# An antibody Fv modelled against elongation factor P

The target is elongation factor P from Alphaproteobacteria, possibly a single domain of it. Its site consists largely of loops, one of them rich in acidic residues, flanked by short stretches of strand and helix. All structures here are computed, and each change in binding reflects how a predictive model rates the interface, not a measurement.

Target sequence: MPQAGRLDTLPIGTYQCTLPGDASGPAWHRVPDADFTILNASSYEAKGSSGVYLLRGDLVTFTRGPLKGTTLERTGRIMLRERADDGTLGEMRCVRAGQAD

Starting Fv: VH: DVQLQESGPSLVKPSQTLSLTCSVTGDSVRSVAWSWIRKFPGNRLEYMGYVNIDGDASYNPSLKSRISITRDTSKNQYYLDLNSVTTEDTATYYCANVSRWYWGQGTLVTVSA VL: DIVLTQSPATLSVTPGNSVSLSCRASQSAGIFLHWYQQKSHESPRLLIKYIYRKASGIPSRFRGRGRGTRFRLSINSVETEDFGMYFCQQRRGGRITFGGGTKLEIK

A model of the two together, with the target as the first chain:
Amino acid sequence: MPQAGRLDTLPIGTYQCTLPGDASGPAWHRVPDADFTILNASSYEAKGSSGVYLLRGDLVTFTRGPLKGTTLERTGRIMLRERADDGTLGEMRCVRAGQAD
Amino acid sequence: DVQLQESGPSLVKPSQTLSLTCSVTGDSVRSVAWSWIRKFPGNRLEYMGYVNIDGDASYNPSLKSRISITRDTSKNQYYLDLNSVTTEDTATYYCANVSRWYWGQGTLVTVSA
Amino acid sequence: DIVLTQSPATLSVTPGNSVSLSCRASQSAGIFLHWYQQKSHESPRLLIKYIYRKASGIPSRFRGRGRGTRFRLSINSVETEDFGMYFCQQRRGGRITFGGGTKLEIK
């Protein structure tokens, strides 16, 4: 410790991402290309390839792999939201599927 | 409705400081981050930086030594100061919150001797 | 930074015809690629967000496509009100960047 950056880990599991739906369709629109699975302490898999993520405080940063450069903010135990550079939350949200963890 | 309006001088001499004000109505400057973007005569857009809800600013590295973005929550305004301008800083300046898709109308600032 | 390269720089079209504008990213933008229209003396207007999602009030003739590093904006049956500049913009967690723009003009 103390954790330079206060590193933490996300619950293991698959996170499914959505955008808000439009008036003529589902309330939420799935974005499979943004989905990922947390494998272990700092590893994830997406699109058949693996990579590295960091969780510092509530900031999730994908530092290697297919989602490199994407940032999300943890807003609940299993809820992450798109985070812009200026800290503003975007429209995309990702939720861990299933239970168990 | 949220509205953003830029104000300030339209002509600035080289080496001076360009100072602009963005007046925000329909939202509070302390509730979200607010940014400055400029469009050069060749239509290239450049993201200059922002001030966040905590009052902390972040800047495009190409401008870092010359730029300051600040706010005054009592007036519901935020500001751009760009030091040591040259003719290459001639552009239309927009206040904006790109994450919420808000843009001001823009103000042209010409840097000329 | 992610560099966005738009082509062509200028596209001349007769109203009623369809066009397709290209935006290429130097590295993946994921789904965080958006399109703006800007007419003379106006602010940028959001057209398409998240590659394909039309913004409120945008006509159905506008359609976005793409994945990863290659993106396109299509305008079916161009109308006279569509002439102007079109910019792609990325917002993938890092610094926001814009493409150089495509000017859509009457042929």

Binder residues carry the label HC (heavy chain) or LC (light chain), and unlabelled residues belong to the target. Numbering is sequential along each chain.

## The acidic stretch from Glu82 to Glu91

The first candidate combines HC Y50L with LC Y50K/R91K and is a far poorer predicted binder than the start. Originally, HC Tyr50 lies against Asp85 and Asp86 and hydrogen-bonds to the Asp85 backbone. LC Tyr50 rests on Leu19 and bonds to Glu82 and the Glu91 backbone, while LC Arg91 forms a salt bridge with Glu82. The variant cannot be placed reliably, so the loss cannot be traced to any one swap.

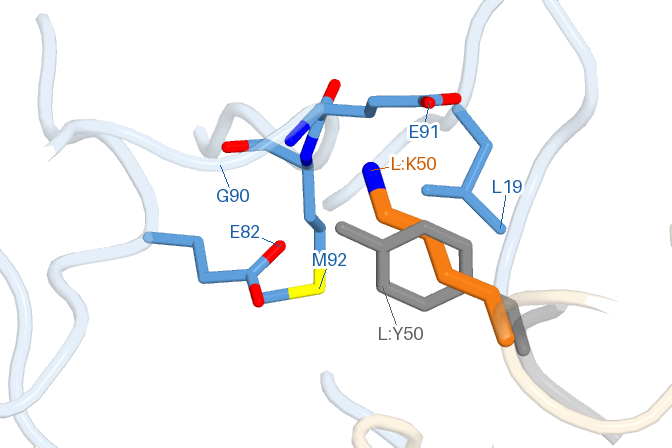
LC Y50K, laid onto the earlier design's pose, is shown near Leu19, Glu82 and Glu91, with the old side chain gray, the new one orange and target residues blue. Here and below, any dashes link polar atoms that lie close in one sampled model; only those that persist from model to model count as bonds in the text.

HC A33G, made alone on the starting design, is predicted to boost binding. The alanine touches Asp86, whereas the glycine hydrogen-bonds through its backbone to Thr88. HC Val32 also gains contact with Thr88, HC Asn52 meets Asp86, and HC Tyr50 adds a bond to Asp85. Removing the methyl group probably lets the two loops settle closer together. This candidate becomes the running best.

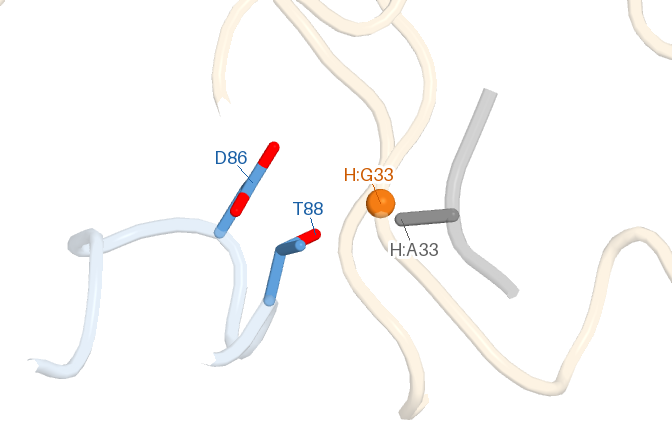
HC A33G is shown with Asp86 and Thr88.

For HC V32A with LC F32L/G93S, the predicted effect is negative. HC Ala32 still reaches Thr88, and LC Ser93 stays at the margin. LC Leu32, however, only grazes Glu82, where the phenylalanine covers Thr70, Glu82 and Met92. Hydrogen bonds disappear elsewhere too, including that between HC Asn97 and Thr88. Loss of the broad aromatic face may contribute.

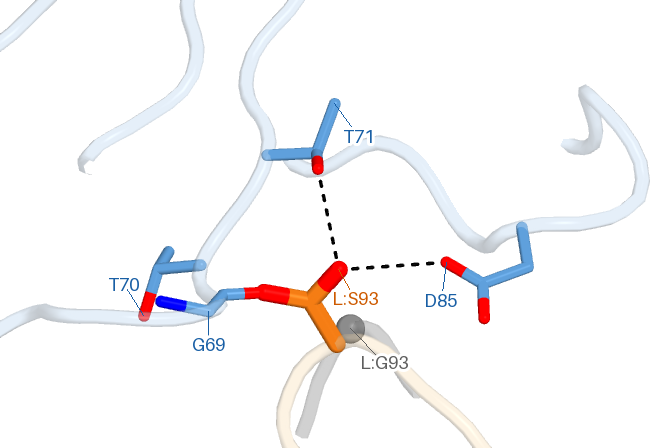
LC G93S is shown with Gly69, Thr70 and Asp85.

Pairing HC G33P with LC Y50N is predicted to diminish binding sharply. No dependable pose emerges, so only general chemistry offers a guide. Proline lacks an amide hydrogen and constrains the backbone that bonds to Thr88, and asparagine is probably too short to span Leu19 and Glu82 as tyrosine does.

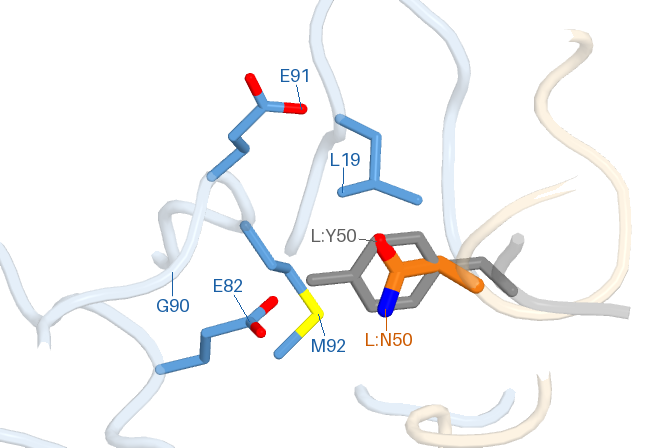
LC Y50N is shown with Leu19, Glu82 and Glu91.

## The flanks at His29 and Leu67, and the loop at Thr88

LC Y52W leaves predicted binding about the same. Both rings lie against His29, although tryptophan gives up the tyrosine's hydrogen bond to it and LC Arg53 loses its own His29 contact. That bond appears dispensable, but the swap offers no advantage and is not kept.

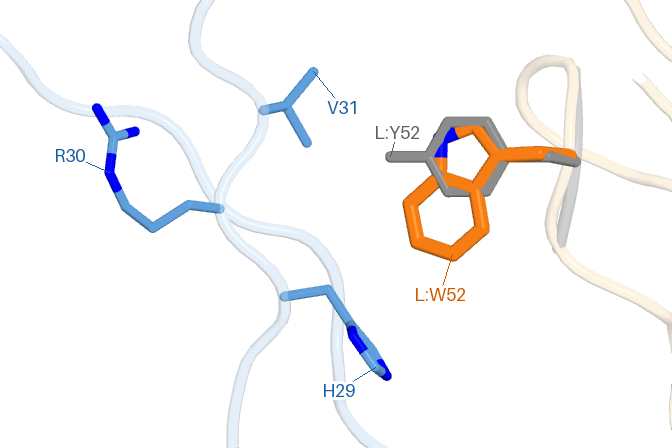
LC Y52W is shown with His29, Arg30 and Val31.

The candidate carrying HC N52S and LC G30L is a better predicted binder and becomes the running best. HC Ser52 preserves the contact with Asp86, while LC Leu30 reaches Leu67 from a position that had no stable partner. Asp85 gains a bond to the LC Gly94 backbone and loses one to HC Tyr50. Burying one leucine against another is a plausible source of the gain, though neither swap is tested alone.

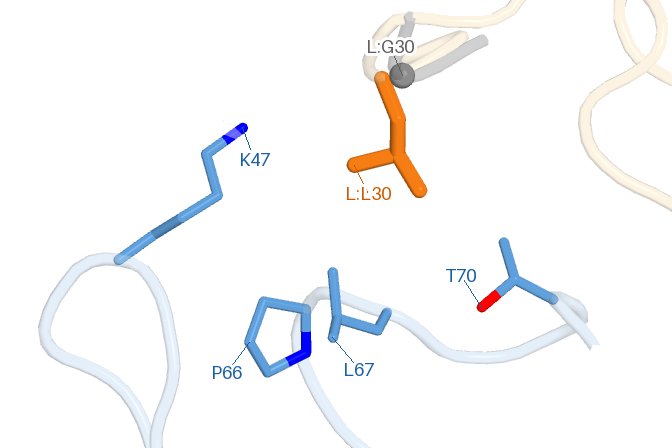
LC G30L is shown with Pro66, Leu67 and Thr70.

HC G33S yields a poorer predicted binder. Serine hydrogen-bonds to Asp86, but the backbone bond to Thr88 is lost, along with the contact of HC Val32 with Thr88 and the hold of HC Ile53 on Asp86 and Gly87. Since alanine also trails glycine, even a small side chain here seems to obstruct the close fit of the loops.

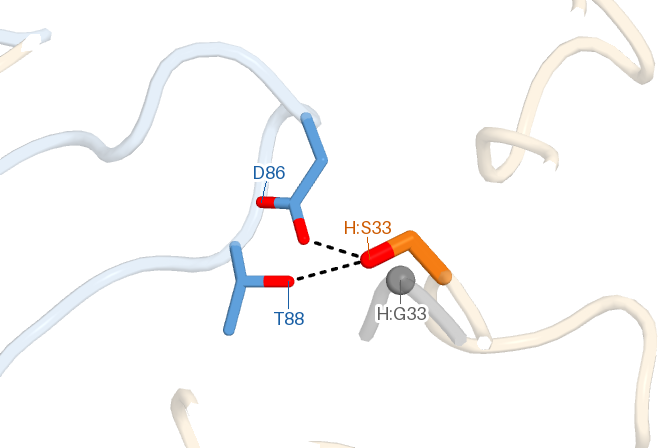
HC G33S is shown with Asp86 and Thr88.

## The light-chain face from Leu19 to Leu67

The predicted effect of LC I31V/F32Y/R53Y is positive, and all three swaps are carried forward. LC Val31 touches Asp33, Ala34 and Met92 in addition to the target's Val31. LC Tyr32 keeps Glu82 and exchanges Thr70 for Met92. LC Tyr53 retains the arginine's contacts with Leu19 and His29, adding the target's Val31 and a hydrogen bond to the Arg30 backbone. Elsewhere, HC Asn97 gains a bond to Asp86 and LC Tyr50 lets go of Glu91. A ring tipped with a hydroxyl may suit this partly nonpolar patch better than a charge does, but the gain belongs to the set.

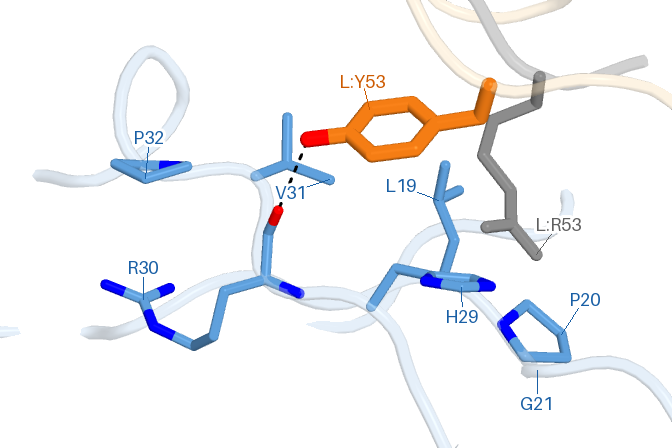
LC R53Y is shown with Leu19, His29, Arg30 and Val31.

HC S31W with LC L30D/Y50R gives a much poorer predicted binder. Its pose is too uncertain to interpret. In the running best, HC Ser31 merely brushes Thr88, but LC Leu30 covers Leu67 and LC Tyr50 sits among Leu19, Glu82 and Met92. Placing charges against these largely nonpolar partners is likely to be costly.

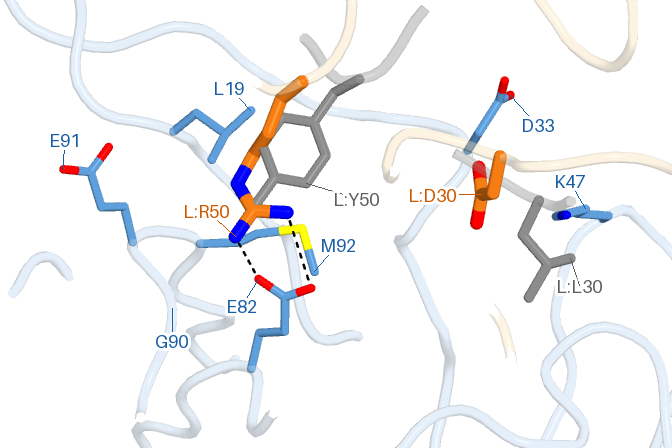
LC L30D/Y50R is shown with Leu19, Lys47, Glu82 and Met92.

Combining HC S31Q with LC V31H/R92W is predicted to diminish binding. HC Gln31 remains peripheral, and LC His31 keeps Ala34 and Met92 but loses the target's Val31 and Asp33. LC Trp92 leans on Lys68 without the arginine's hydrogen bonds to the Pro66 and Lys68 backbones, and the salt bridge from LC Arg67 to Asp33 also breaks. These light-chain losses offer the likeliest explanation.

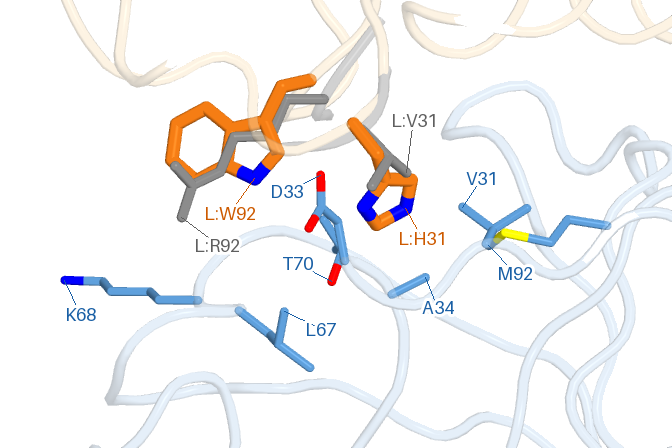
LC V31H/R92W is shown with Asp33, Ala34, Lys68 and Met92.

With LC L30M, the predicted effect is neutral, and leucine stays. Methionine keeps the Leu67 contact and extends to Thr70, which LC Arg92 now touches too. Either hydrophobic side chain seems adequate here.

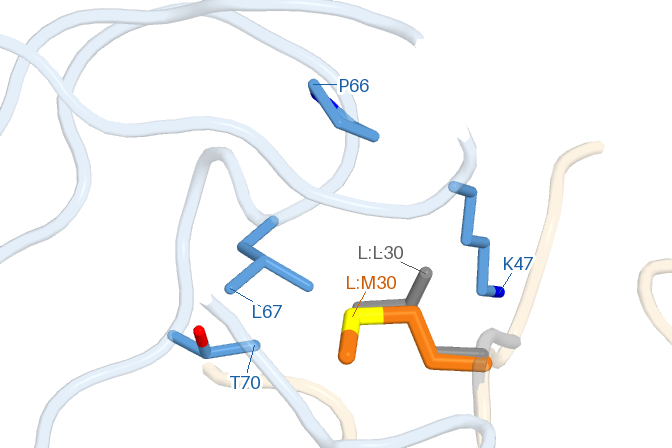
LC L30M is shown with Pro66, Leu67 and Thr70.

## The heavy-chain loops at Thr88 and the light chain at Glu82

HC S31N/S35A/N97H has a strongly negative predicted effect. HC residue 31 still only skims Thr88, and HC residue 35 has no lasting target contact in either form. HC His97, by contrast, loses the asparagine's hydrogen bonds to Asp86 and Thr88, and the bond from HC Gly33 to Thr88 goes as well. New bonds from HC Ser99 to Asp86 and Thr88 do not compensate. The bulkier histidine may disrupt a closely fitted polar network.

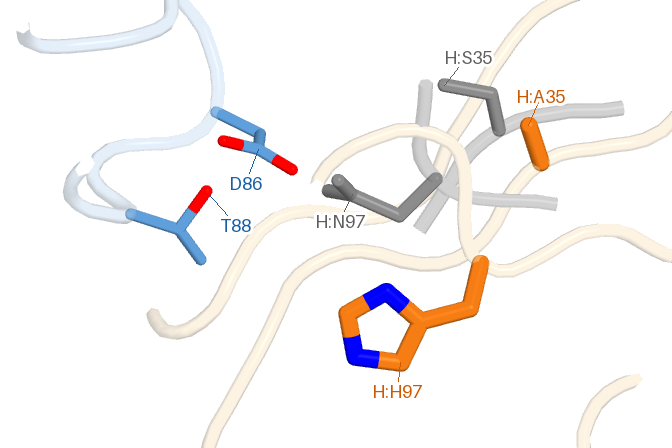
HC S35A/N97H is shown with Asp86 and Thr88.

HC S99W is neither a better nor a poorer predicted binder and is not adopted. Tryptophan adds Ala84 to the existing Thr88 contact and LC Tyr50 regains Glu91, while HC Asn97 loses its bond to Asp86. The position apparently has room for bulk without rewarding it.

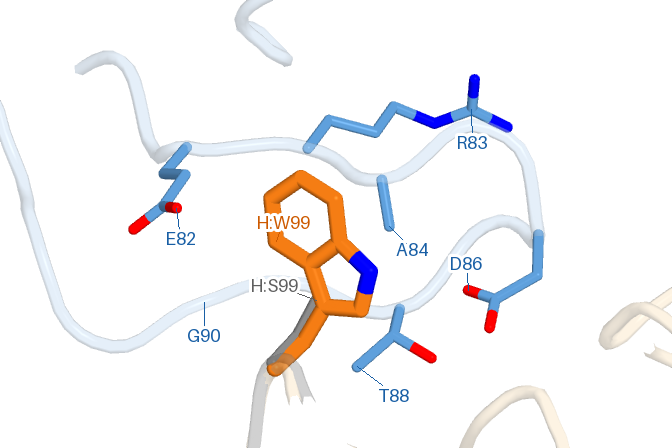
HC S99W is shown with Ala84, Asp86 and Thr88.

Together, HC V32S/R100S and LC Y50V are predicted to diminish binding greatly. Both serines largely or wholly give up Thr88. LC Val50 touches Leu19 and the target's Val31 but no longer reaches Glu82 or Met92. The whole pose shifts, and HC Asn97 loses its bonds to Asp86 and Thr88. With both chains disturbed, no single swap can be blamed.

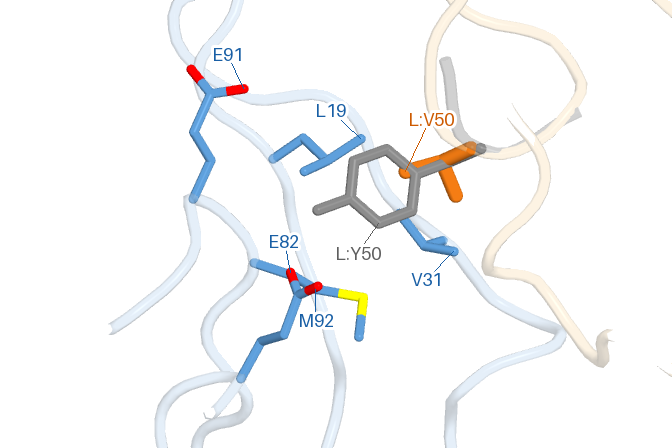
LC Y50V is shown with Leu19, Val31, Glu82 and Met92.

Predicted binding is essentially unchanged by HC V32R with LC R91S/G94S, so the running best stands. HC Arg32 lies against Thr88 as valine does. The light chain loses its salt bridge to Glu82 and its bonds to Asp85 and the Pro66 backbone, and HC Asn97 releases Asp86. The contacts do not explain why these losses cost so little.

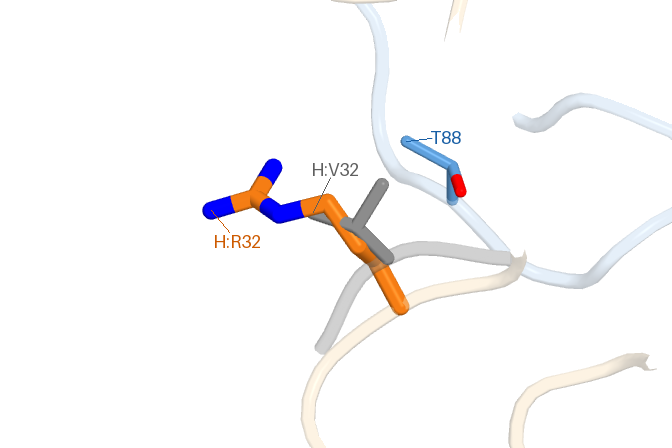
HC V32R is shown with Thr88.

HC V32R/W101F with LC R91S is likewise neutral in its predicted effect and is not retained. The Glu82 salt bridge and the bond from HC Asn97 to Asp86 are again absent, and HC Phe101 touches Glu91 without the tryptophan's hydrogen bond. HC Arg32 keeps Thr88, while HC Arg100 gains bonds to the Leu89 and Gly90 backbones that may offset the losses.

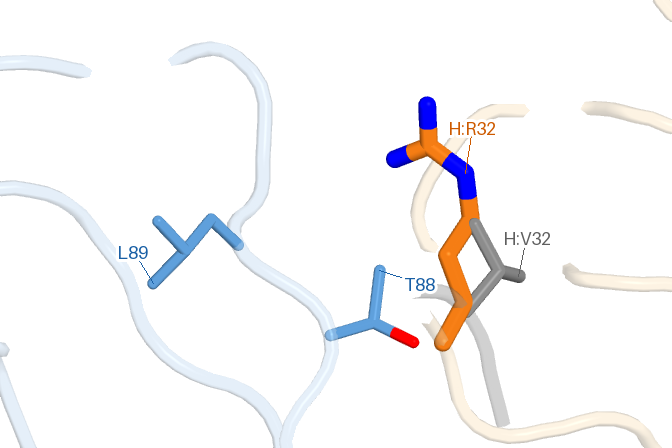
HC V32R is shown with Thr88 and Leu89.

## The interface as a whole

The best design overall carries HC A33G/N52S and LC G30L/I31V/F32Y/R53Y. It is a far better predicted binder than the start, and its interface is modelled with confidence.

Final Fv: VH: DVQLQESGPSLVKPSQTLSLTCSVTGDSVRSVGWSWIRKFPGNRLEYMGYVSIDGDASYNPSLKSRISITRDTSKNQYYLDLNSVTTEDTATYYCANVSRWYWGQGTLVTVSA VL: DIVLTQSPATLSVTPGNSVSLSCRASQSALVYLHWYQQKSHESPRLLIKYIYYKASGIPSRFRGRGRGTRFRLSINSVETEDFGMYFCQQRRGGRITFGGGTKLEIK

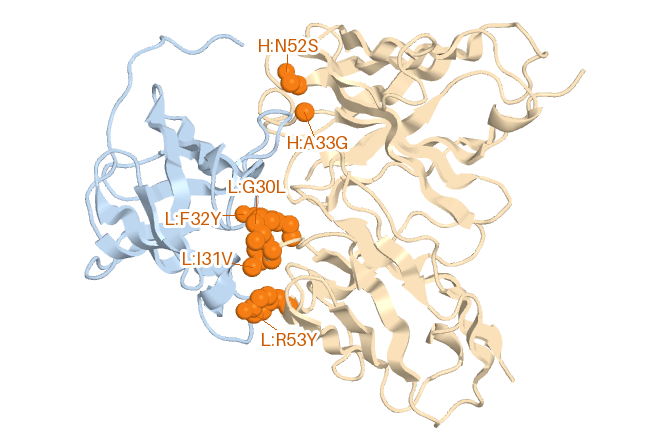
The final complex is shown with the target pale blue, the binder pale orange and the side chains that differ from the start as orange spheres.

At the loop from Asp85 to Thr88, the predictions favor a close, polar fit. Glycine at HC 33 has the clearest support, since it outperforms both alanine and serine in single swaps. Asparagine at HC 97 also appears worth keeping: losing its bond to Thr88 accompanies poorer predicted binding, whereas losing only its bond to Asp86 is tolerated.

On the light chain, the predictions favor a hydrophobic residue at LC 30 against Leu67, and valine at LC 31 together with tyrosines at LC 32 and LC 53, across the surface formed by Leu19, Val31 and Met92. They also favor tyrosine at LC 50, which combines nonpolar contact with a hydrogen bond to Glu82. Every candidate that replaces it fares far worse, although each carries other swaps. LC 52, LC 91, HC 99 and HC 101 show more latitude. The changes to avoid are a side chain at HC 33 and, on the less direct evidence of combined swaps, histidine at HC 97, an acidic residue facing Leu67 and the removal of LC Tyr50.